# Mutations in a minibinder against a DUF721 domain-containing protein

The target was a DUF721 domain-containing protein from Rhodospirillales.

Target sequence: MMIARWQVQARFGHKQAAIDLMRRWWREIAPQIGWRPEQVRILTGAVGERESAIDVEVEVADLAALGAAWARLAAAEGQDAWAAELEPHIVSGTPRWTVHRVL

Starting binder sequence: SDEEIERLLERYRRLLARARRSGLSKEEARAIFSQLGDVAEELWRKLVGGDDYSFKPSFFKHMGKAEAVQAFTIQLLALRELFAQKRAQ

Predicted complex (target, then binder):
């Protein structure tokens, strides 16, 4: 099992807008690529991480499952518009992925 | 065929190595990512079948270079794992 984590930094004063967009992505786009609510968490910094950081973690069976979900993502309805809507609320250059194996 | 998949994976690896180089313009990087997307689509079709796979510019156009390199690196690892699973059967 893997945890795939996508992190962004929200611009000052834009955090709630970014959170709202992440929640919308989860409700409208994630099902189109086969991800269910119980496999995702949306997190922000409390201690040891910046409060501007927003993380989306998804549980996937393996890297092949992660890759398959992404291979469908550009065909998902609303993905391109969502990414364009998110862009002004996040600090450029901060989005990044990490993937961990669950021991 | 397995030989064709191996050639595509090697082409993908070479393109990804080029994308990692410093000093690329935004246009150069986007051209490399477009080629990576084309190879990824073909690999997904050959390994899984169907035509629902897309790595068109919309997949990566809102990503910075570093994020796009990560995304395509994860794809390489996923495709190699899937190919290994296919061969083990």
């Amino acid at each position: 099992m893997m945890i795939a984590r996508w992190q962004v930094q929200a611009r000052f004063g834009h955090k709630q807008a970014a959170i709202d967009l992440m929640r919308r992505w989860w409700r409208e786009i994630a099902p189109q690529i086969g991800w269910r609510p119980e496999q995702v968490r949306i997190l922000t910094g409390a201690v040891g991480e910046r409060e501007s950081a927003i993380d989306v973690e998804v549980e996937v069976a393996d890297l092949a499952a992660l890759g398959a979900a992404w291979a469908r993502l550009a065909a998902a309805e609303g993905q391109d518009a969502w990414a364009a809507e998110l862009e002004p609320h996040i600090v450029s250059g901060t989005p990044r992925w990490t993937v961990h194996r669950v021991l | 065929s397995d030989e064709e998949i191996e050639r595509l994976l090697e082409r993908y690896r070479r393109l990804l190595a080029r994308a990692r180089r410093s000093g690329l313009s935004k246009e150069e990087a986007r051209a490399i990512f477009s080629q990576l997307g084309d190879v990824a689509e073909e690999l997904w079709r050959k390994l899984v079948g169907g035509d629902d796979y897309s790595f068109k510019p919309s997949f990566f156009k809102h990503m910075g270079k570093a994020e796009a390199v990560q995304a395509f690196t994860i794809q390489l690892l996923a495709l190699r794992e899937l190919f290994a699973q296919k061969r083990a059967q």

All structures and binding changes described here were computational predictions, not experimental observations.

## Step 1: Trp44→Tyr and Ala71→Met

The Trp44→Tyr and Ala71→Met changes were predicted to help binding. In the binder's second helix, Tyr44 kept tryptophan's packing against target Gly67, Ala68 and Ala71 and added hydrogen bonds to the Gly67 and Ala68 backbone. In its fourth helix, Met71 offered target Trp70 a longer nonpolar side chain. Either could have contributed, and the pair became the running best.

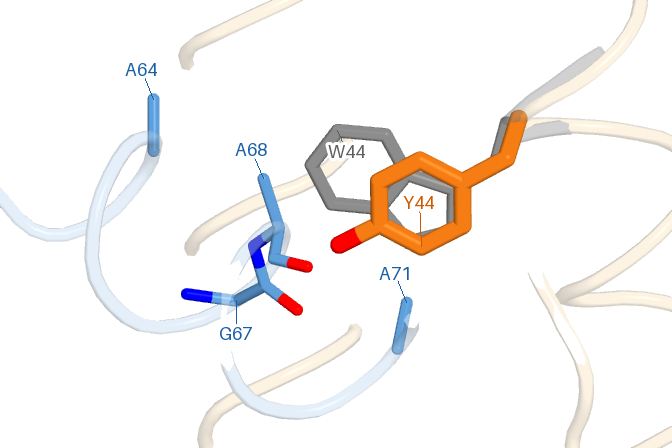
Trp44→Tyr near target Gly67, Ala68 and Ala71, with the old side chain gray, the new one orange and target residues blue. Here and below, any dashes link polar atoms that lie close in one sampled model; some don't hold up in repeat predictions, and the text doesn't count them.

## Step 2: Ile74→Leu and Glu81→Asp

Modelling placed Ile74→Leu with Glu81→Asp below the running best. In the binder's fourth helix, Leu74 still met target Trp70 and added Val99. Asp81, apparently too short, lost glutamate's hydrogen bonds to the backbone of target Leu63 and Ala64. Neither mutation was kept.

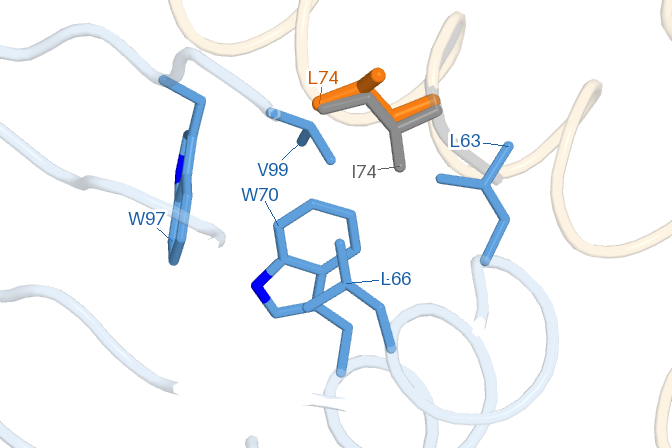
Ile74→Leu near target Leu66, Trp70 and Val99.

## Step 3: Phe55→Tyr and His62→Met

Phe55→Tyr and His62→Met, both in loops, left a much weaker predicted binder and were dropped. Binder residue 55 still rested on target Ala71. Met62 traded histidine's contacts with target Ala83 and Ala84 for Trp6, Leu86 and Glu87, but could not hydrogen-bond to Glu87, a plausible cost.

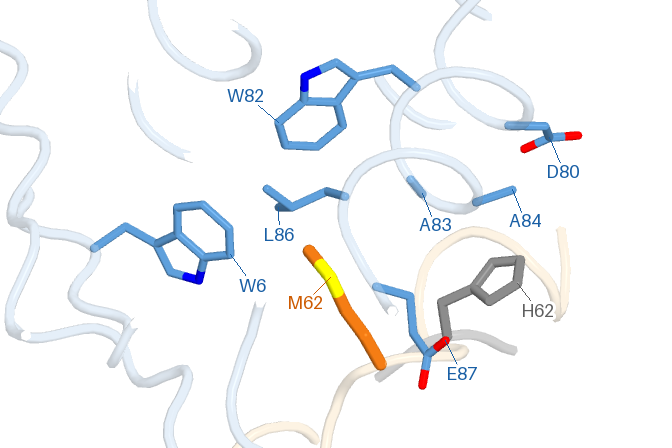
His62→Met near target Trp6, Ala83, Ala84, Leu86 and Glu87.

## Step 4: Ser58→His and Glu81→His

With Ser58→His and Glu81→His, predicted binding came out weaker than for the running best. In the binder's third helix, His58 lay against target Asp80 without serine's hydrogen bond. His81 touched target Ala64 but lost glutamate's backbone hydrogen bonds. Packing seemed a poor substitute for these polar contacts, and both mutations were discarded.

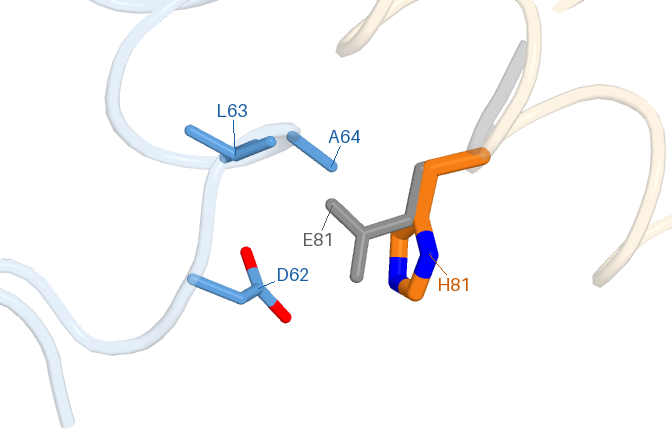
Glu81→His near target Asp62, Leu63 and Ala64.

## Step 5: Gln70→Trp and Gln85→Tyr

If the binder took on Gln70→Trp and Gln85→Tyr in its fourth helix, its engagement was expected to be severely impaired. Binder Gln70 had lain along target strand residues Arg96 and Trp97, hydrogen-bonding to the Trp97 backbone. Tryptophan contacted Trp97 and Thr98 but lacked that bond, which probably mattered. Binder Tyr85 found no stable partner. Neither was retained.

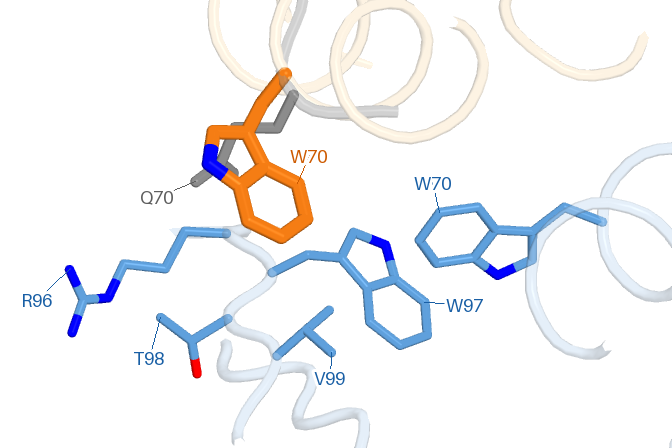
Gln70→Trp near target Arg96, Trp97 and Thr98.

## Step 6: Asp52→Glu and His62→Arg

Assessed with the loop mutations Asp52→Glu and His62→Arg, the binder was predicted to perform like the running best, which stayed in place. Aspartate had only grazed the target, whereas the longer Glu52 formed a salt bridge with target Arg72. Binder Arg62 preserved packing on target Ala83 and Ala84 and replaced the hydrogen bond to Glu87 with a salt bridge. The new charge pairs brought no evident net gain.

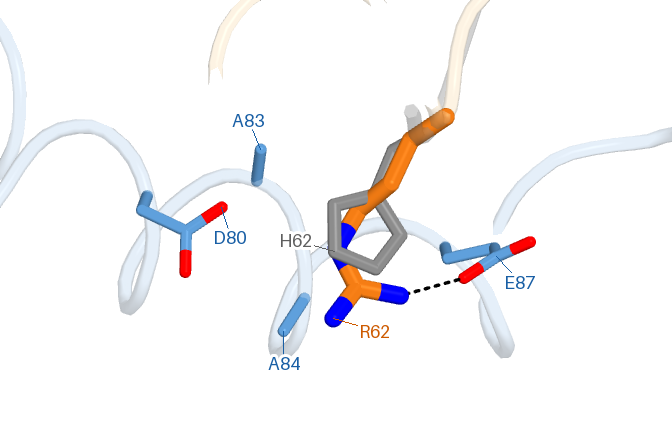
His62→Arg near target Ala83, Ala84 and Glu87.

## Step 7: Leu77→Phe and Glu81→Tyr

The Leu77→Phe and Glu81→Tyr changes were predicted to hurt binding badly and were rejected. In the binder's fourth helix, Phe77 nearly lost leucine's contact with target Leu63. Tyr81 lay against target Asp62 and Ala64 without glutamate's backbone hydrogen bonds. Removing an acid from beside Asp62 apparently did not compensate.

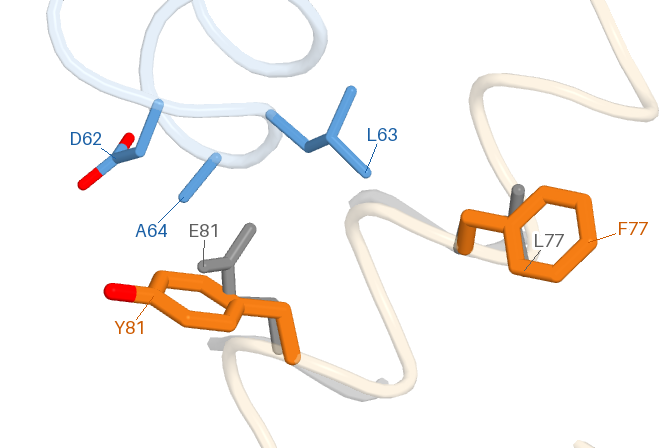
Glu81→Tyr and Leu77→Phe near target Asp62, Leu63 and Ala64.

## Step 8: Ser54→Tyr and Phe59→Leu

Modelling put Ser54→Tyr with Phe59→Leu below the running best. Binder loop residue 54 kept its backbone hydrogen bond to target Ala71 but lost packing on Ala74 and Ala75. In the binder's third helix, Phe59 had covered target Leu73, Ala74 and Gln79, a patch the smaller leucine seemed unable to fill. Both were set aside.

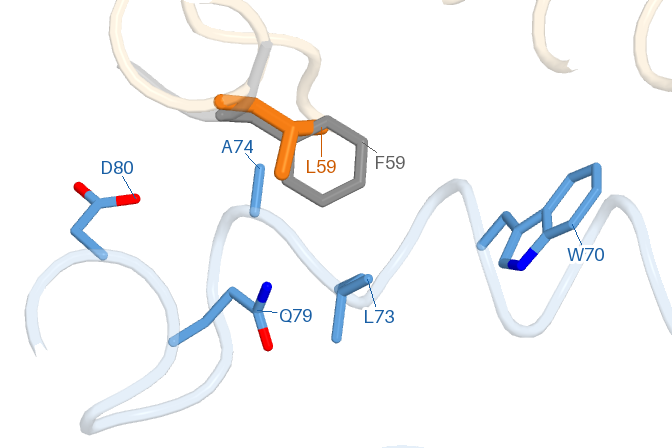
Phe59→Leu near target Leu73, Ala74 and Gln79.

## Step 9: Ala78→Met and Leu82→Val

Ala78→Met and Leu82→Val, in the fourth helix, left a far weaker predicted binder and were not kept. Met78 reached target Leu63, Leu66 and Trp70, where alanine had made little contact, and Val82 still touched target Ala64. However, binder Tyr44 lost its hold on target Ala68, suggesting that the added bulk may have shifted the helices.

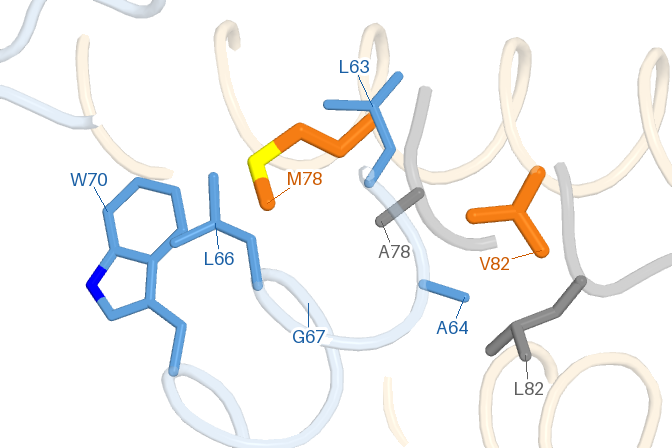
Ala78→Met and Leu82→Val near target Leu63, Ala64, Leu66 and Trp70.

## Step 10: Asp52→Glu and Gln85→Arg

With Asp52→Glu and Gln85→Arg, predicted binding came out stronger, and this design became the running best. Binder Glu52 extended to lie against target Arg72. Arg85 turned glutamine's glancing contact into a salt bridge with target Asp62, while binder Glu81 no longer sat close to that like charge but lost its hydrogen bond to target Ala64. Better charge matching plausibly helped, although neither mutation was tested alone.

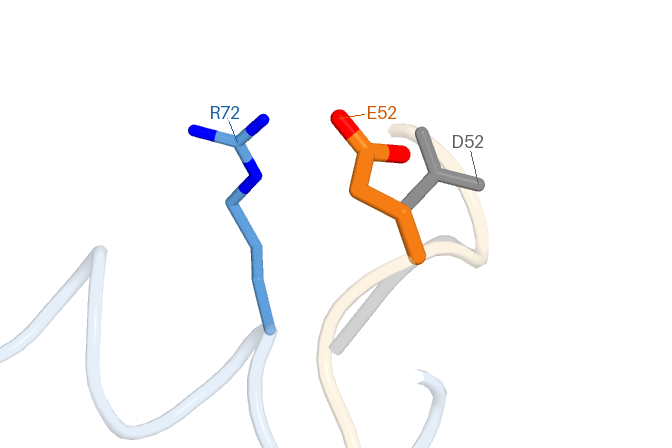
Asp52→Glu near target Arg72.

## Step 11: Phe55→Tyr and Leu82→Ala

If the binder took on Phe55→Tyr and Leu82→Ala, its engagement was expected to be impaired. Tyr55 added target Ala74 to its contact with Ala71, but the short Ala82 hardly reached target Ala64, possibly loosening that end of the interface. Binder Tyr44, Ser54 and Lys56 also lost hydrogen bonds to the target backbone. The pair was dropped.

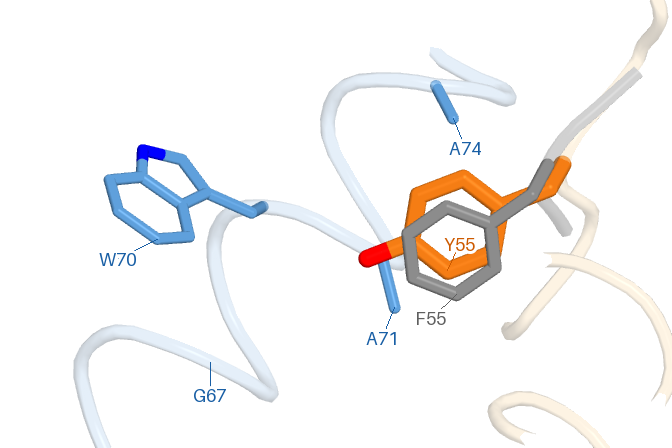
Phe55→Tyr near target Ala71 and Ala74.

## Step 12: Glu52→Tyr and Phe55→Met

Assessed with Glu52→Tyr and Phe55→Met, the binder was predicted to underperform the running best, which was retained. Tyr52 gave up both the negative charge and the contact with target Arg72, and Met55 moved from target Ala71 to Ala74. Binder Ser54 lost its backbone hydrogen bond, so the loop probably sat less securely.

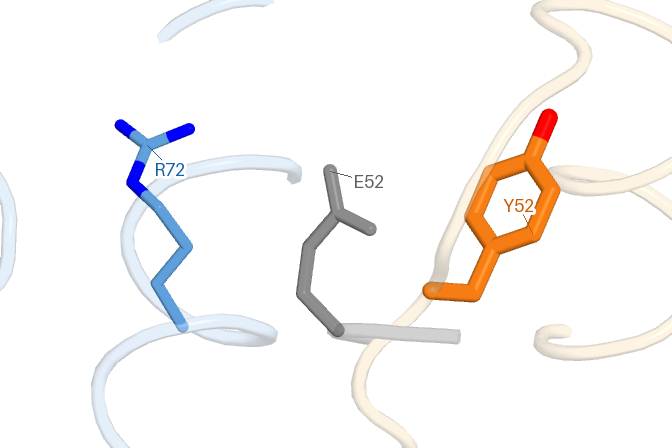
Glu52→Tyr near target Arg72.

## Step 13: His62→Lys and Ile74→Met

The His62→Lys and Ile74→Met changes were predicted to hurt binding and were discarded. Despite its positive charge, binder Lys62 lost histidine's contacts with target Glu87 and Ala83, keeping only Ala84. Binder Met74 kept target Trp70 but lost Leu66. Both flexible side chains seemed to fit less closely.

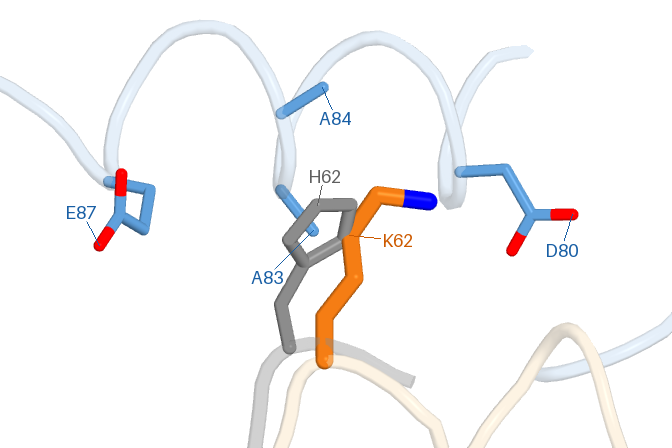
His62→Lys near target Ala83, Ala84 and Glu87.

## Step 14: Glu41→Thr and Phe55→Tyr

Modelling placed Glu41→Thr with Phe55→Tyr above the running best, and both were adopted. Binder residue 41, in the second helix, had no lasting target contact before or after. Tyr55 spread from target Ala71 onto Trp70 and Ala74. That wider coverage may have helped, but the same mutation had appeared in two weaker predicted binders, so its value could have depended on the accompanying change.

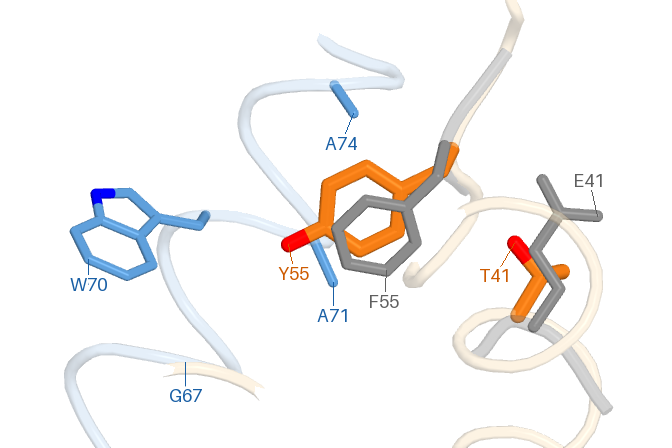
Phe55→Tyr and Glu41→Thr, shown with target Trp70, Ala71 and Ala74.

## Step 15: Glu52→Asp and Glu67→Met

Glu52→Asp and Glu67→Met left a much weaker predicted binder and were rejected. Binder residue 52 touched the target only lightly in either form. In the binder's fourth helix, Met67 lay against target Trp6, Pro95, Arg96 and Trp97 but lost glutamate's hydrogen bond to Trp6, which the broader packing apparently could not replace.

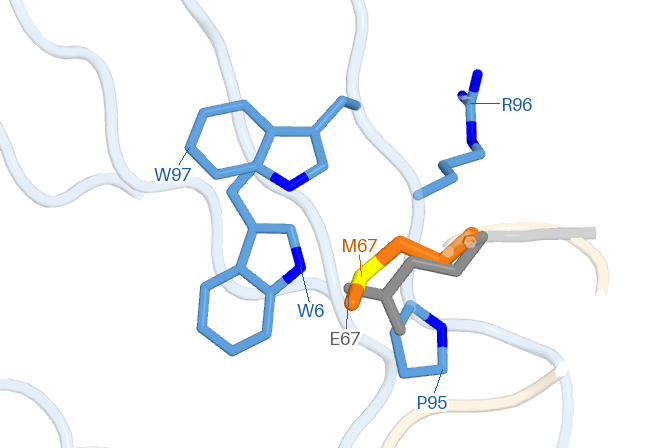
Glu67→Met near target Trp6, Pro95, Arg96 and Trp97.

## Step 16: Glu52→Asp and Glu67→Leu

With Glu52→Asp and Glu67→Leu, predicted binding came out weaker than for the running best, though less severely than with methionine. Binder Asp52 now formed a salt bridge with target Arg72. Leu67 contacted target Pro95 and Arg96, but again the hydrogen bond to Trp6 was missing, a likely shared cause. Neither mutation was kept.

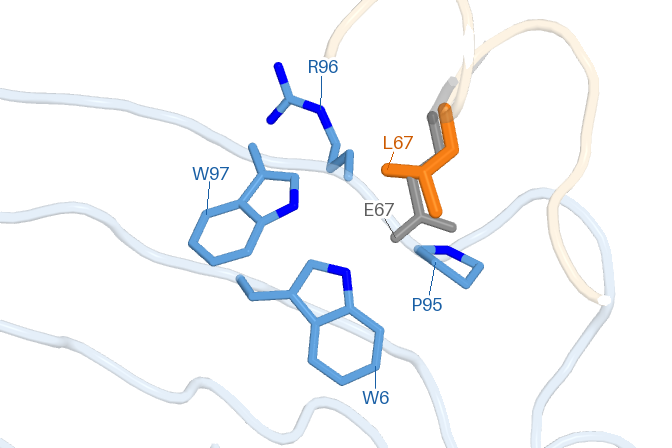
Glu67→Leu near target Trp6, Pro95 and Arg96.

## Step 17: Phe59→Ile and Gln75→Glu

If the binder took on Phe59→Ile and Gln75→Glu, its engagement was expected to be impaired. Ile59 kept target Ala74 but lost Leu73 and Gln79, again suggesting that this patch needed the ring. In the binder's fourth helix, Glu75 rested on target Gly67 as glutamine had, but brought a charge to that contact. Both were dropped.

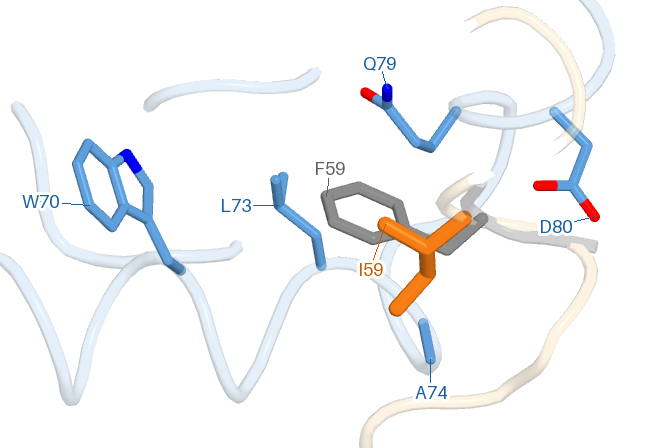
Phe59→Ile near target Leu73, Ala74 and Gln79.

## Step 18: Tyr53→Trp and Ser54→Val

Assessed with the loop mutations Tyr53→Trp and Ser54→Val, the binder was predicted to underperform the running best, which stood. Trp53 matched tyrosine's contacts with target Ala68, Ala71 and Arg72. Val54 lost serine's backbone hydrogen bond to target Ala71, perhaps because its branched side chain disfavored the loop's shape.

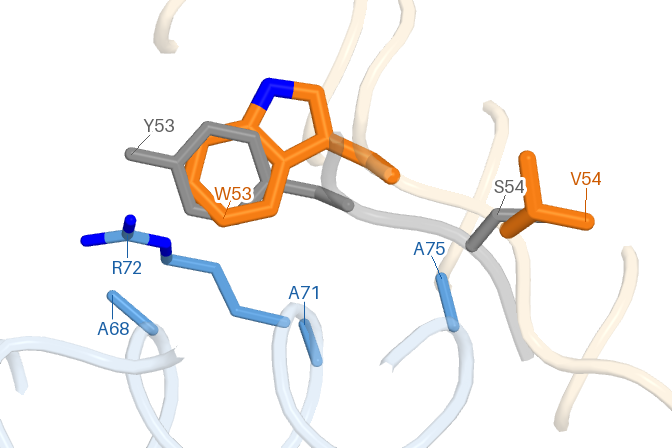
Tyr53→Trp and Ser54→Val near target Ala68, Ala71, Arg72 and Ala75.

## The final design

The overall best design, from step 14, carried Glu41→Thr, Trp44→Tyr, Asp52→Glu, Phe55→Tyr, Ala71→Met and Gln85→Arg. It was predicted to bind far better than the starting design, with a confidently modelled interface.

Final binder sequence: SDEEIERLLERYRRLLARARRSGLSKEEARAIFSQLGDVATELYRKLVGGDEYSYKPSFFKHMGKAEAVQMFTIQLLALRELFARKRAQ

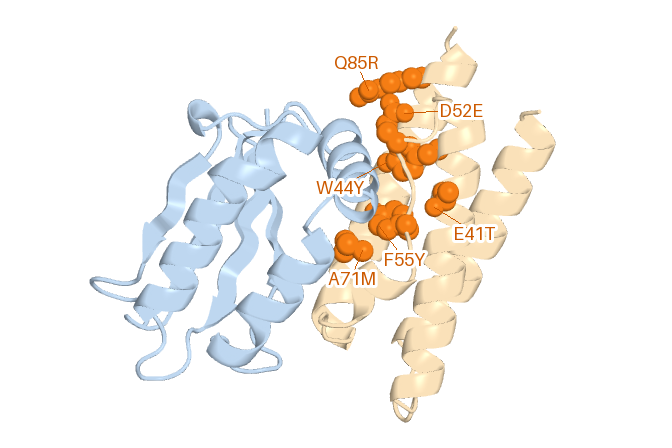
The final complex, with the target pale blue, the binder pale orange and side chains that differ from the start as orange spheres.

## What the predictions favored

Because mutations came in pairs, preferences at single positions remained inferences. Along the target's alanine-rich helix, the predictions favored aromatic binder residues: Tyr44, whose hydroxyl could reach exposed backbone, Tyr53, Phe59 and, less certainly, Tyr55. Binder Met71 and Ile74 covered target Trp70, while binder Leu77 and Leu82 covered target Leu63 and Ala64.

Around this core, the predictions favored well-placed polar partners: binder Glu67 for target Trp6, Gln70 for the target Trp97 backbone, Lys56 and Ser58 for target Asp80, His62 (or possibly arginine) for target Glu87, and Arg85 for target Asp62. Binder Ser54 and Glu81 also appeared worth keeping.

The predictions disfavored exchanging hydrogen bonds for nonpolar bulk at binder positions 62, 67 and 70, shrinking Phe59 or Leu82, and enlarging Leu77 or Ala78.